Designing a minibinder against a Bradyrhizobium nucleotidyltransferase domain

The target is a nucleotidyltransferase domain-containing protein from Bradyrhizobium. The site considered here spans helices, strands and loops, with a mixture of charged and nonpolar side chains.

The target sequence, which may be one domain of the protein, is: MSVMADSMHHSVDQTEALTPVAQRALDLFGHAARAAYGDGLVQLVLFGSRSRGEARSDSDIDVAVVLRNLPDRRADRDRLADLAYDAIVETSLDIQTVPVSLDEWEHPEHHTNPALIRAIKRDGVVVEADHDPRPAEQSIPFS

The starting binder, 64 residues long, is: MTKLELVLKVYERREKKFKKYFPGEDYDVEEAIDYIFAGKRIKKVFESKEEYEEVKNKVRKKLQ

The two are predicted to dock like this:
């Protein structure tokens, strides 16, 4: 019953759901986050309207950042926002980051908003944390 | 879009999402503005320190 293990079967929707600009923003953020957190970054999960292909041109990019350790939620929230700034400035799309500890990811009832965590786990699209997305020529062309 | 409009859009969307994702937590407007403008990379959007400070002050006035 590993729901997210099936992402291969509908991951084609990633490239169709994201504009080229949104994909660059996510790629810029993801690379920065991996560089900053190393092994402490467990995974990045795109969620919200973009993960379901329902985004409008002005929709934000919502990303859950699963961290092995989250000892100071405010500090990590601030750090992630700083890491997202280059992408925001370059693309004019906002990136909303939601830090989630590995414990909260595995036990949503430990989070103050368990329904959010469960929705992310059901509808979210895991993005690669160690590598770029597929080359831009394959990631962009659907328009 | 002007630089002021871009920054205000960033602020407004962050505030809205903050309230949605972290219900019950207080949102400090002054700290949020300072945070947005403290980023080294936002400084690259502005051509001078004067423009940076001018836009920051306009944002503060609009959101007080």
């Amino acid at each position: 019953m590993s729901v997210m293990a099936d992402s291969m079967h509908h991951s084609v929707d990633q490239t169709e759901a994201l504009t080229p600009v949104a994909q660059r923003a996510l790629d810029l953020f993801g690379h920065a986050a991996r560089a900053a957190y190393g092994d402490g970054l467990v995974q990045l999960v795109l969620f919200g309207s973009r993960s379901r292909g329902e985004a409008r041109s002005d929709s934000d990019i919502d990303v859950a950042v699963v961290l092995r350790n989250l000892p100071d939620r405010r500090a990590d929230r601030d750090r992630l926002a700083d890491l997202a700034y280059d992408a925001i400035v370059e693309t004019s799309l906002d990136i909303q980051t939601v830090p989630v500890s590995l414990d909260e990811w595995e036990h949503p009832e430990h989070h103050t908003n368990p329904a959010l965590i469960r929705a992310i786990k059901r509808d979210g699209v895991v993005v690669e944390a160690d590598h770029d997305p597929r080359p831009a020529e394959q990631s962009i062309p659907f328009s | 879009m002007t630089k002021l409009e871009l920054v205000l859009k960033v602020y407004e969307r962050r505030e809205k999402k903050f309230k949605k994702y972290f219900p019950g937590e207080d949102y400090d407007v002054e700290e949020a503005i300072d945070y947005i403008f403290a980023g080294k990379r936002i400084k690259k959007v502005f051509e001078s320190k004067e423009e940076y400070e001018e836009v920051k002050n306009k944002v503060r006035k609009k959101l007080q």

However plausible they seem, all the structures and binding effects here are computed, not measured. The starting binder has no reliably modelled position on the target. Each step mutates the best design so far and is compared with it.

Is predicted binding better after Phe18→Leu/Phe22→Met/Glu25→Ile? No, it is worse. The binder gives up aromatic rings in helix 1 and the following loop, along with a negative charge in that loop. Neither version docks convincingly, so contacts cannot explain the difference.

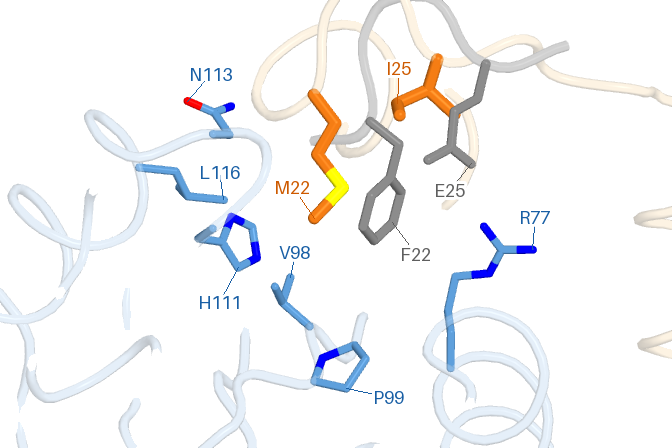
Phe22→Met/Glu25→Ile, with old side chains in gray, new ones in orange and target residues, including Arg77, Val98 and His111, in blue. In every panel, a dashed line is a polar contact in that particular model; the text counts only contacts that most of the models share.

True or false: the Arg13→Trp/Arg14→Lys/Tyr35→Phe variant is predicted to bind less tightly than the starting design. True. Helix 1 loses a positive charge and helix 2 a hydroxyl, but with placement still uncertain the cause is unclear. The starting design stays.

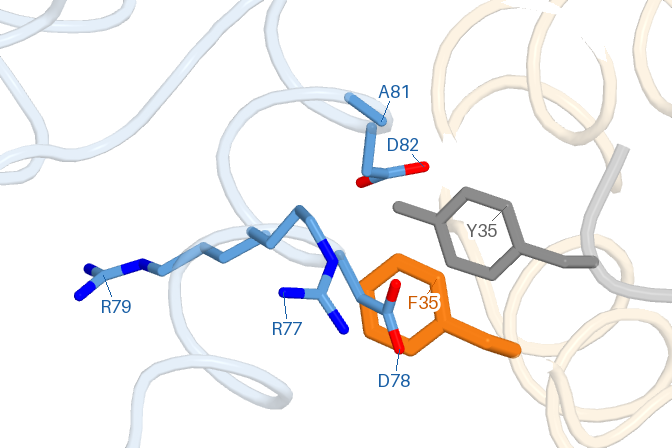
Tyr35→Phe with target residues Arg77, Asp78, Ala81 and Asp82.

Does Tyr21→Trp/Phe22→Tyr/Arg41→Gly weaken predicted binding? No, it strengthens it, and all three mutations are kept. The binder now takes a definite position. Its Trp21, in helix 1, nestles against target Phe47, Asp62, Gln96, Val98 and Leu116, while its backbone hydrogen-bonds to target Asn113. Binder Tyr22 rests on target Arg77, and Gly41 in helix 3 grazes target Val89. The broad indole ring probably anchors the binder in this partly hydrophobic pocket, though this step cannot divide the credit.

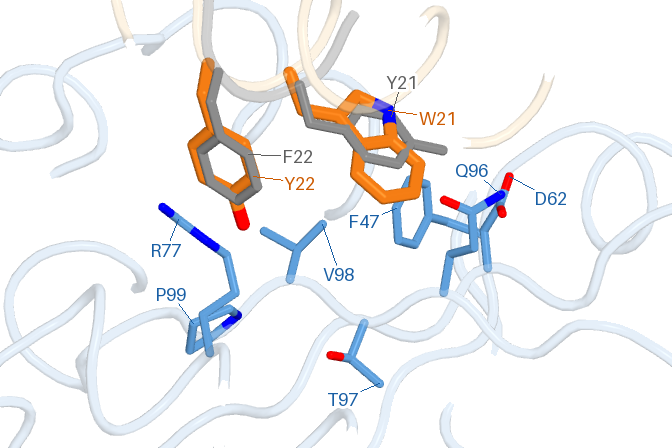
Tyr21→Trp/Phe22→Tyr with target Phe47, Asp62, Arg77, Gln96 and Val98.

Would you say Val10→Ile/Ile42→Ala pushes predicted affinity up or down? Down. Position 10 in helix 1 goes from no lasting contact to brushing target Asp94, while position 42 in helix 3 only skims target Tyr85 either way. Such faint contacts explain little, and the pair is dropped.

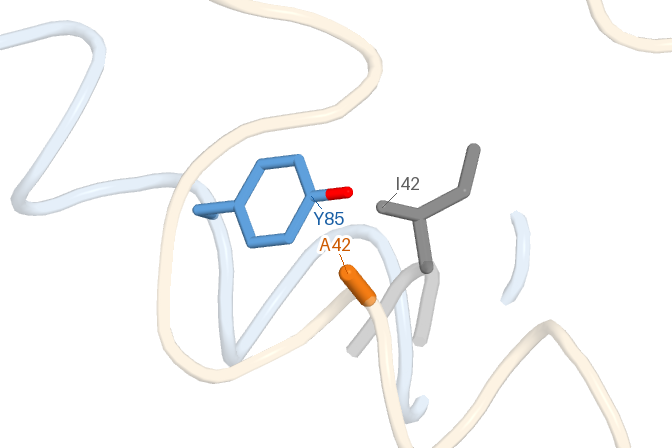
Ile42→Ala beside target Tyr85, with the old binder laid onto the new pose.

Is modelled binding better after Val10→Ile/Ile42→Ala/Glu47→Asp? No, it is worse. The binder shifts and its Ile10 reaches target Ile88. Ala42 still skims target Tyr85, and loop position 47 stays out of contact. Meanwhile binder Tyr35 loses its hydrogen bond to the target's Ala81 backbone and its packing on Tyr85, and binder Gly39 loses its backbone bond to that tyrosine. These losses may outweigh the new hydrophobic contact.

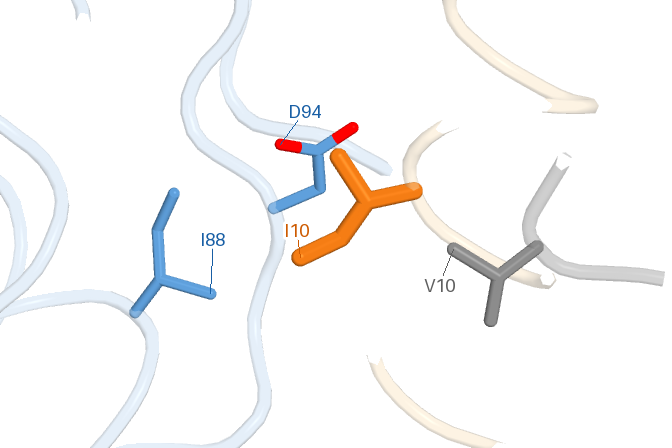
Val10→Ile with target Ile88 and Asp94.

True or false: Trp21→Tyr/Glu25→Leu/Gly39→Ser is expected to loosen binding. True, and by a lot. The binder no longer docks reliably. Its Trp21 had filled the pocket, Glu25 had formed a salt bridge with target Arg77, and the Gly39 backbone had bonded to target Tyr85. A smaller ring, a missing charge and a less flexible loop could each contribute.

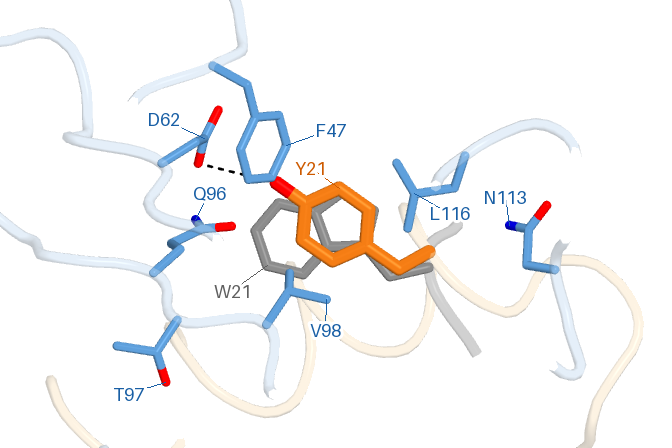
Trp21→Tyr with target Phe47, Asp62, Gln96, Val98 and Leu116.

Does Ile36→Val/Lys40→Glu weaken computed binding? Yes, it does, and the binder's placement becomes uncertain. Ile36 in helix 2 had offered a backbone hydrogen bond to target Tyr85, while Lys40 in helix 3 only brushed target Val89. Valine has the same backbone groups, so these contacts give no clear reason.

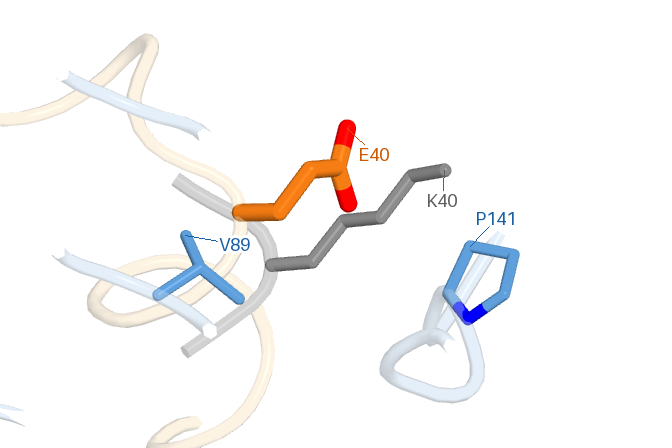
Lys40→Glu with target Val89 and Pro141.

In your view, does Asp26→Arg/Ile36→Asn/Ile42→Tyr move predicted affinity up or down? Neither, it seems, so the mutations are not kept. Loop position 26 stays off the target, Tyr42 loses touch with it, and Asn36 trades the backbone bond for glancing contact with target Ala81, Asp82 and Tyr85. As the binder shifts, its Arg13 gains a hydrogen bond to the target's Asp58 backbone, but its Lys17 loses a salt bridge with target Asp60. Gains and losses may roughly cancel.

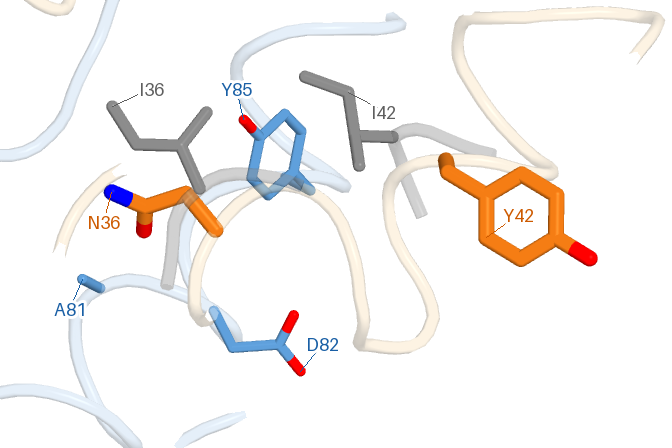
Ile36→Asn/Ile42→Tyr with target Ala81, Asp82 and Tyr85, the old binder overlaid on the new pose.

Is predicted binding better after Phe18→Trp/Tyr35→Phe/Gly41→Val? No, it is far worse, with no dependable docking. Binder Phe18 had leaned on target Arg77, Tyr35 had packed against target Ala81 and Tyr85, and Gly41 had grazed target Val89. Phenylalanine lacks the hydroxyl that bonded to the Ala81 backbone, and added bulk at 18 and 41 may crowd the interface.

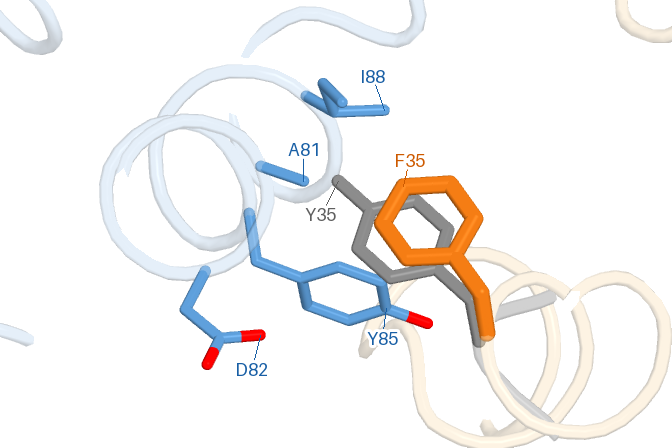
Tyr35→Phe with target Ala81, Asp82, Tyr85 and Ile88, the variant overlaid on the earlier pose.

True or false: the Val10→Ile/Ala38→Pro/Lys40→Glu variant is modelled to bind less tightly than the best design so far. False; it is predicted to bind far more tightly, and it is carried forward. Ile10 now packs against target Ile88. In the binder's loop, where Ala38 only grazed target Tyr85, Pro38 sits against target Asp78 and Asp82, and the Glu40 backbone hydrogen-bonds to that same Asp82. The binder shifts, bringing its Arg14 onto target Ala81 and Tyr85, while its Lys17 gives up the salt bridge with target Asp60.

Proline may stiffen the loop so that the start of helix 3 presents its backbone amides to the aspartate. Ile10 and Glu40 both appear in earlier losing variants, which suggests that Pro38 or the combination matters, though proline is not added alone.

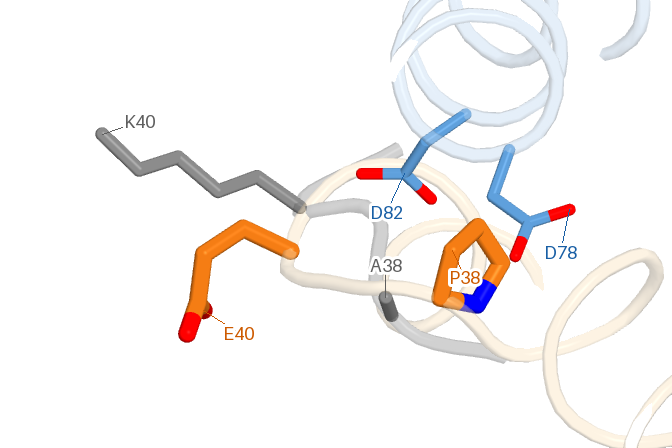
Ala38→Pro/Lys40→Glu with target Asp78 and Asp82, the old binder overlaid on the new pose.

Does Glu25→Asp/Ile42→Glu/Val45→Ile weaken predicted binding? Yes, greatly. The shorter Asp25 loses the salt bridge with target Arg77. Position 42 loses its backbone bond to target Asp82 and its packing on target Tyr85, perhaps because glutamate is repelled by the aspartate. Ile45 in helix 3 keeps the packing on Tyr85 and adds a backbone bond, but binder Ile10 and Arg14 let go of target Ile88 and Ala81.

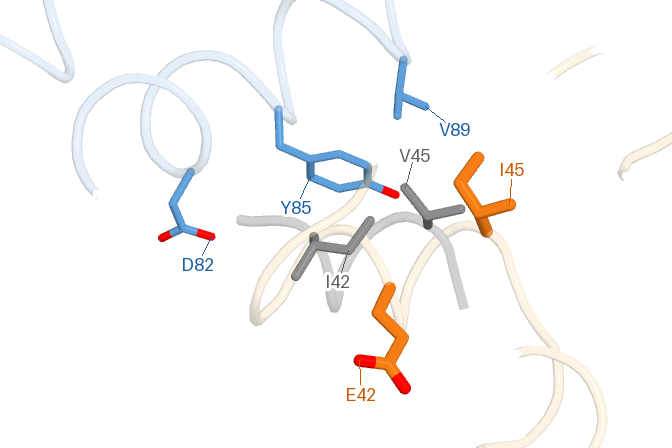
Ile42→Glu/Val45→Ile with target Asp82, Tyr85 and Val89.

Which way would you expect Tyr22→Leu/Glu31→Asp to push computed affinity? Sharply down, and the binder has no settled position. Its Tyr22 had rested on target Arg77, while Glu31 in helix 2 both packed and formed a salt bridge with target Arg74. Leucine offers no flat ring to an arginine, and aspartate may be too short to reach its partner.

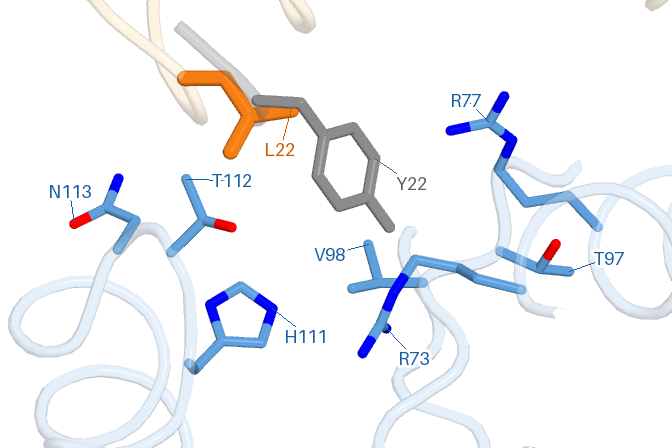
Tyr22→Leu with target Arg73, Arg77, Val98 and His111.

Is modelled binding better after Pro38→Asn/Glu40→Tyr/Lys44→Asn? No, it is much worse. The proline's packing goes, as do the backbone bond from position 40 to target Asp82 and the salt bridge from Lys44, in helix 3, to target Asp86. In the shifted binder, the Asn38 backbone bonds to target Tyr85, and Tyr40 takes over target Ile88 from Ile10. These seem poor substitutes for a hold on the target's acidic helix face.

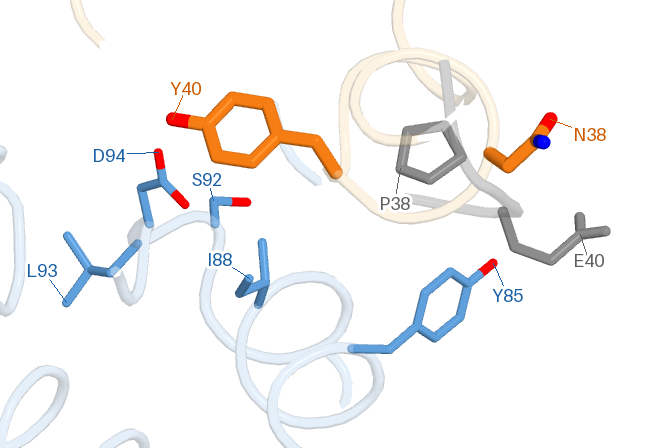
Pro38→Asn/Glu40→Tyr with target Tyr85, Ile88 and Asp94, the old binder overlaid on the new pose.

True or false: Trp21→Tyr/Pro38→Ala gives looser predicted binding. True, far looser. Tyr21 still meets target Phe47, Val98 and Leu116 and hydrogen-bonds to Asp62, but the contacts with target Gln96 and Asn113 vanish. Ala38 lies against target Tyr85 instead of the aspartates, and the binder shifts. Both reversions plausibly hurt, but their shares cannot be separated.

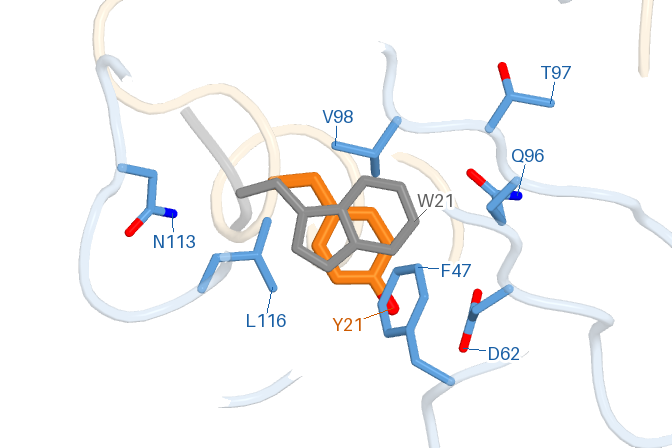
Trp21→Tyr with target Phe47, Asp62, Gln96, Val98, Asn113 and Leu116.

Does Phe18→Leu/Glu31→Ile/Glu40→Ala weaken expected binding? Yes, severely, leaving no trustworthy placement. Isoleucine cannot replace the salt bridge from Glu31 to target Arg74, and leucine removes the ring that lay on target Arg77. Glu40 had bonded to target Asp82 through its backbone, so the role of its side chain is less clear.

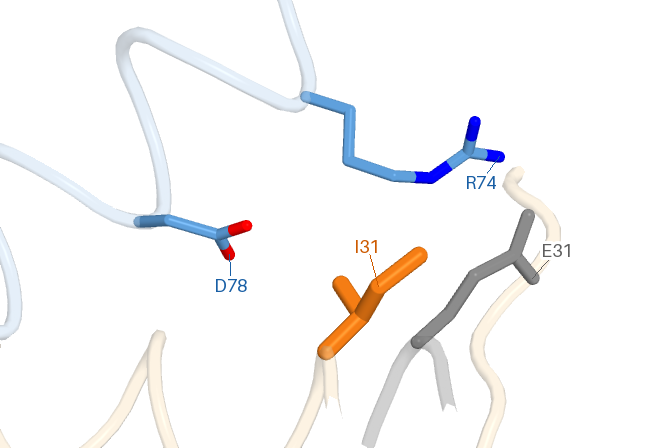
Glu31→Ile with target Arg74 and Asp78, the variant overlaid on the earlier pose.

What is your opinion: does Ile42→Ala/Lys49→Asp send predicted affinity up or down? Up, and both mutations are kept. Ala42 preserves the backbone bond to target Asp82 and the packing on target Tyr85, while position 49 in helix 4 has no lasting contact before or after. Binder Ile10 gains target Tyr85 as Arg14 leaves it, and Pro38 gains target Ala81. A smaller residue at 42 may let the helices settle together. However, Ala42 also appears in two losing variants before Pro38 arrives, so any benefit probably depends on context, and Asp49 may contribute.

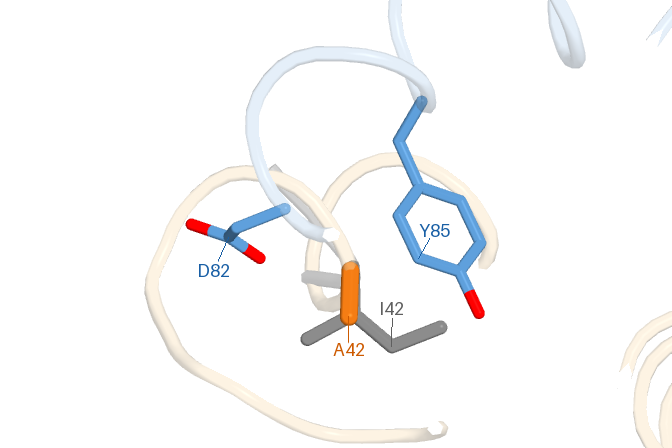
Ile42→Ala with target Asp82 and Tyr85.

Is computed binding better after Tyr22→Gly/Tyr27→Phe/Lys44→Glu? No, it is far worse. Binder position 22 loses light contacts with target Val98, Pro99, His111 and Thr112, and loop position 27 stops brushing target Arg77. Glu44 abandons the salt bridge with target Asp86 to pack and hydrogen-bond with target Tyr85, and the binder's Ile10 slides off Tyr85 and Ile88. Charge repulsion and a floppier loop are plausible causes.

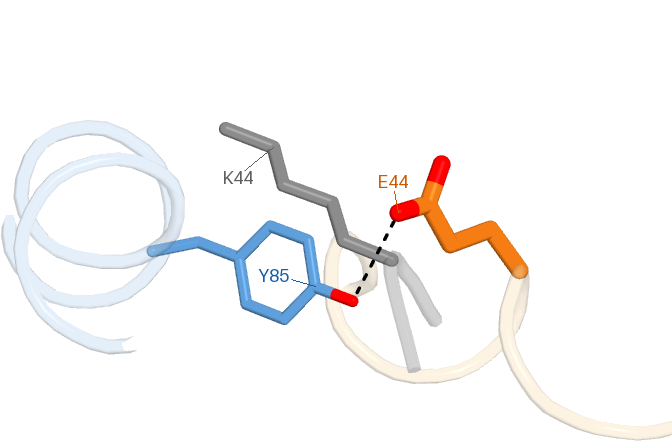
Lys44→Glu beside target Tyr85, the old binder overlaid on the new pose.

True or false: the Arg14→Gln/Lys17→Glu/Val45→Ile variant is predicted to bind less tightly. True, much less, and it fails to dock consistently. In helix 1, Arg14 had paired with target Asp94 and bonded to the target's Ala81 backbone, while Lys17 had paired with target Asp62 and lain against Gln96. Removing one positive charge and reversing another probably suits this acidic surface badly. Ile45, replacing a valine that rested on target Tyr85, features in an earlier large loss too and may share the blame.

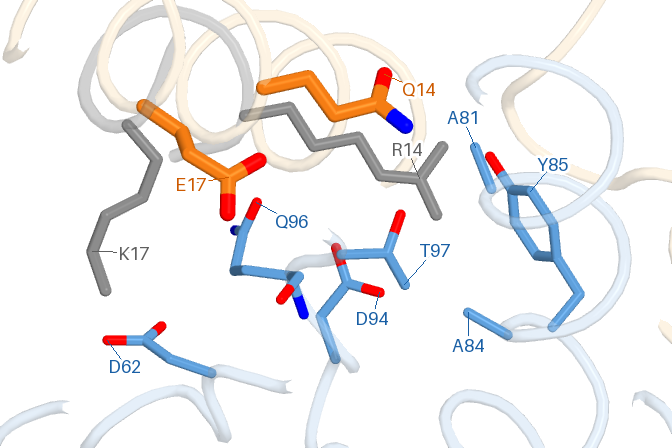
Arg14→Gln/Lys17→Glu with target Asp62, Ala81, Asp94 and Gln96, the variant overlaid on the earlier pose.

The best design overall carries Val10→Ile/Tyr21→Trp/Phe22→Tyr/Ala38→Pro/Lys40→Glu/Arg41→Gly/Ile42→Ala/Lys49→Asp. It is predicted to bind far better than the start, with a confidently modelled interface.

Its sequence is: MTKLELVLKIYERREKKFKKWYPGEDYDVEEAIDYIFPGEGAKKVFESDEEYEEVKNKVRKKLQ

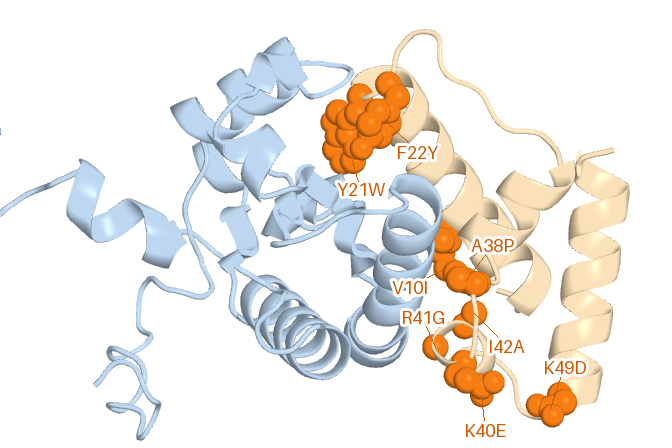
The whole final complex, with the target pale blue, the binder pale orange and side chains that differ from the start as orange spheres.

What does this target want from a binder? The predictions favor tryptophan at binder position 21, in the pocket around target Phe47, Val98 and Leu116. They also favor proline at 38, followed by a stretch from 39 to 42 whose backbone hydrogen-bonds to target Asp82, with small residues at 39, 41 and 42. In that arrangement, the binder's nonpolar Ile10, Ala42 and Val45 gather around target Tyr85, and its aromatic Phe18 and Tyr35 lie against target Arg77.

Around these, the predictions favor complementary charges. Binder Arg13, Arg14, Lys17 and Lys44 meet target Asp60, Asp94, Asp62 and Asp86 respectively, while binder Glu25 and Glu31 reach target Arg73 and Arg74. They argue against shortening, neutralizing or reversing those charged side chains, shrinking the ring at 21, removing the rings at 18 or 22, replacing Pro38, or putting an acid at 42. Because every step changes several residues, these preferences are best supported as a combination.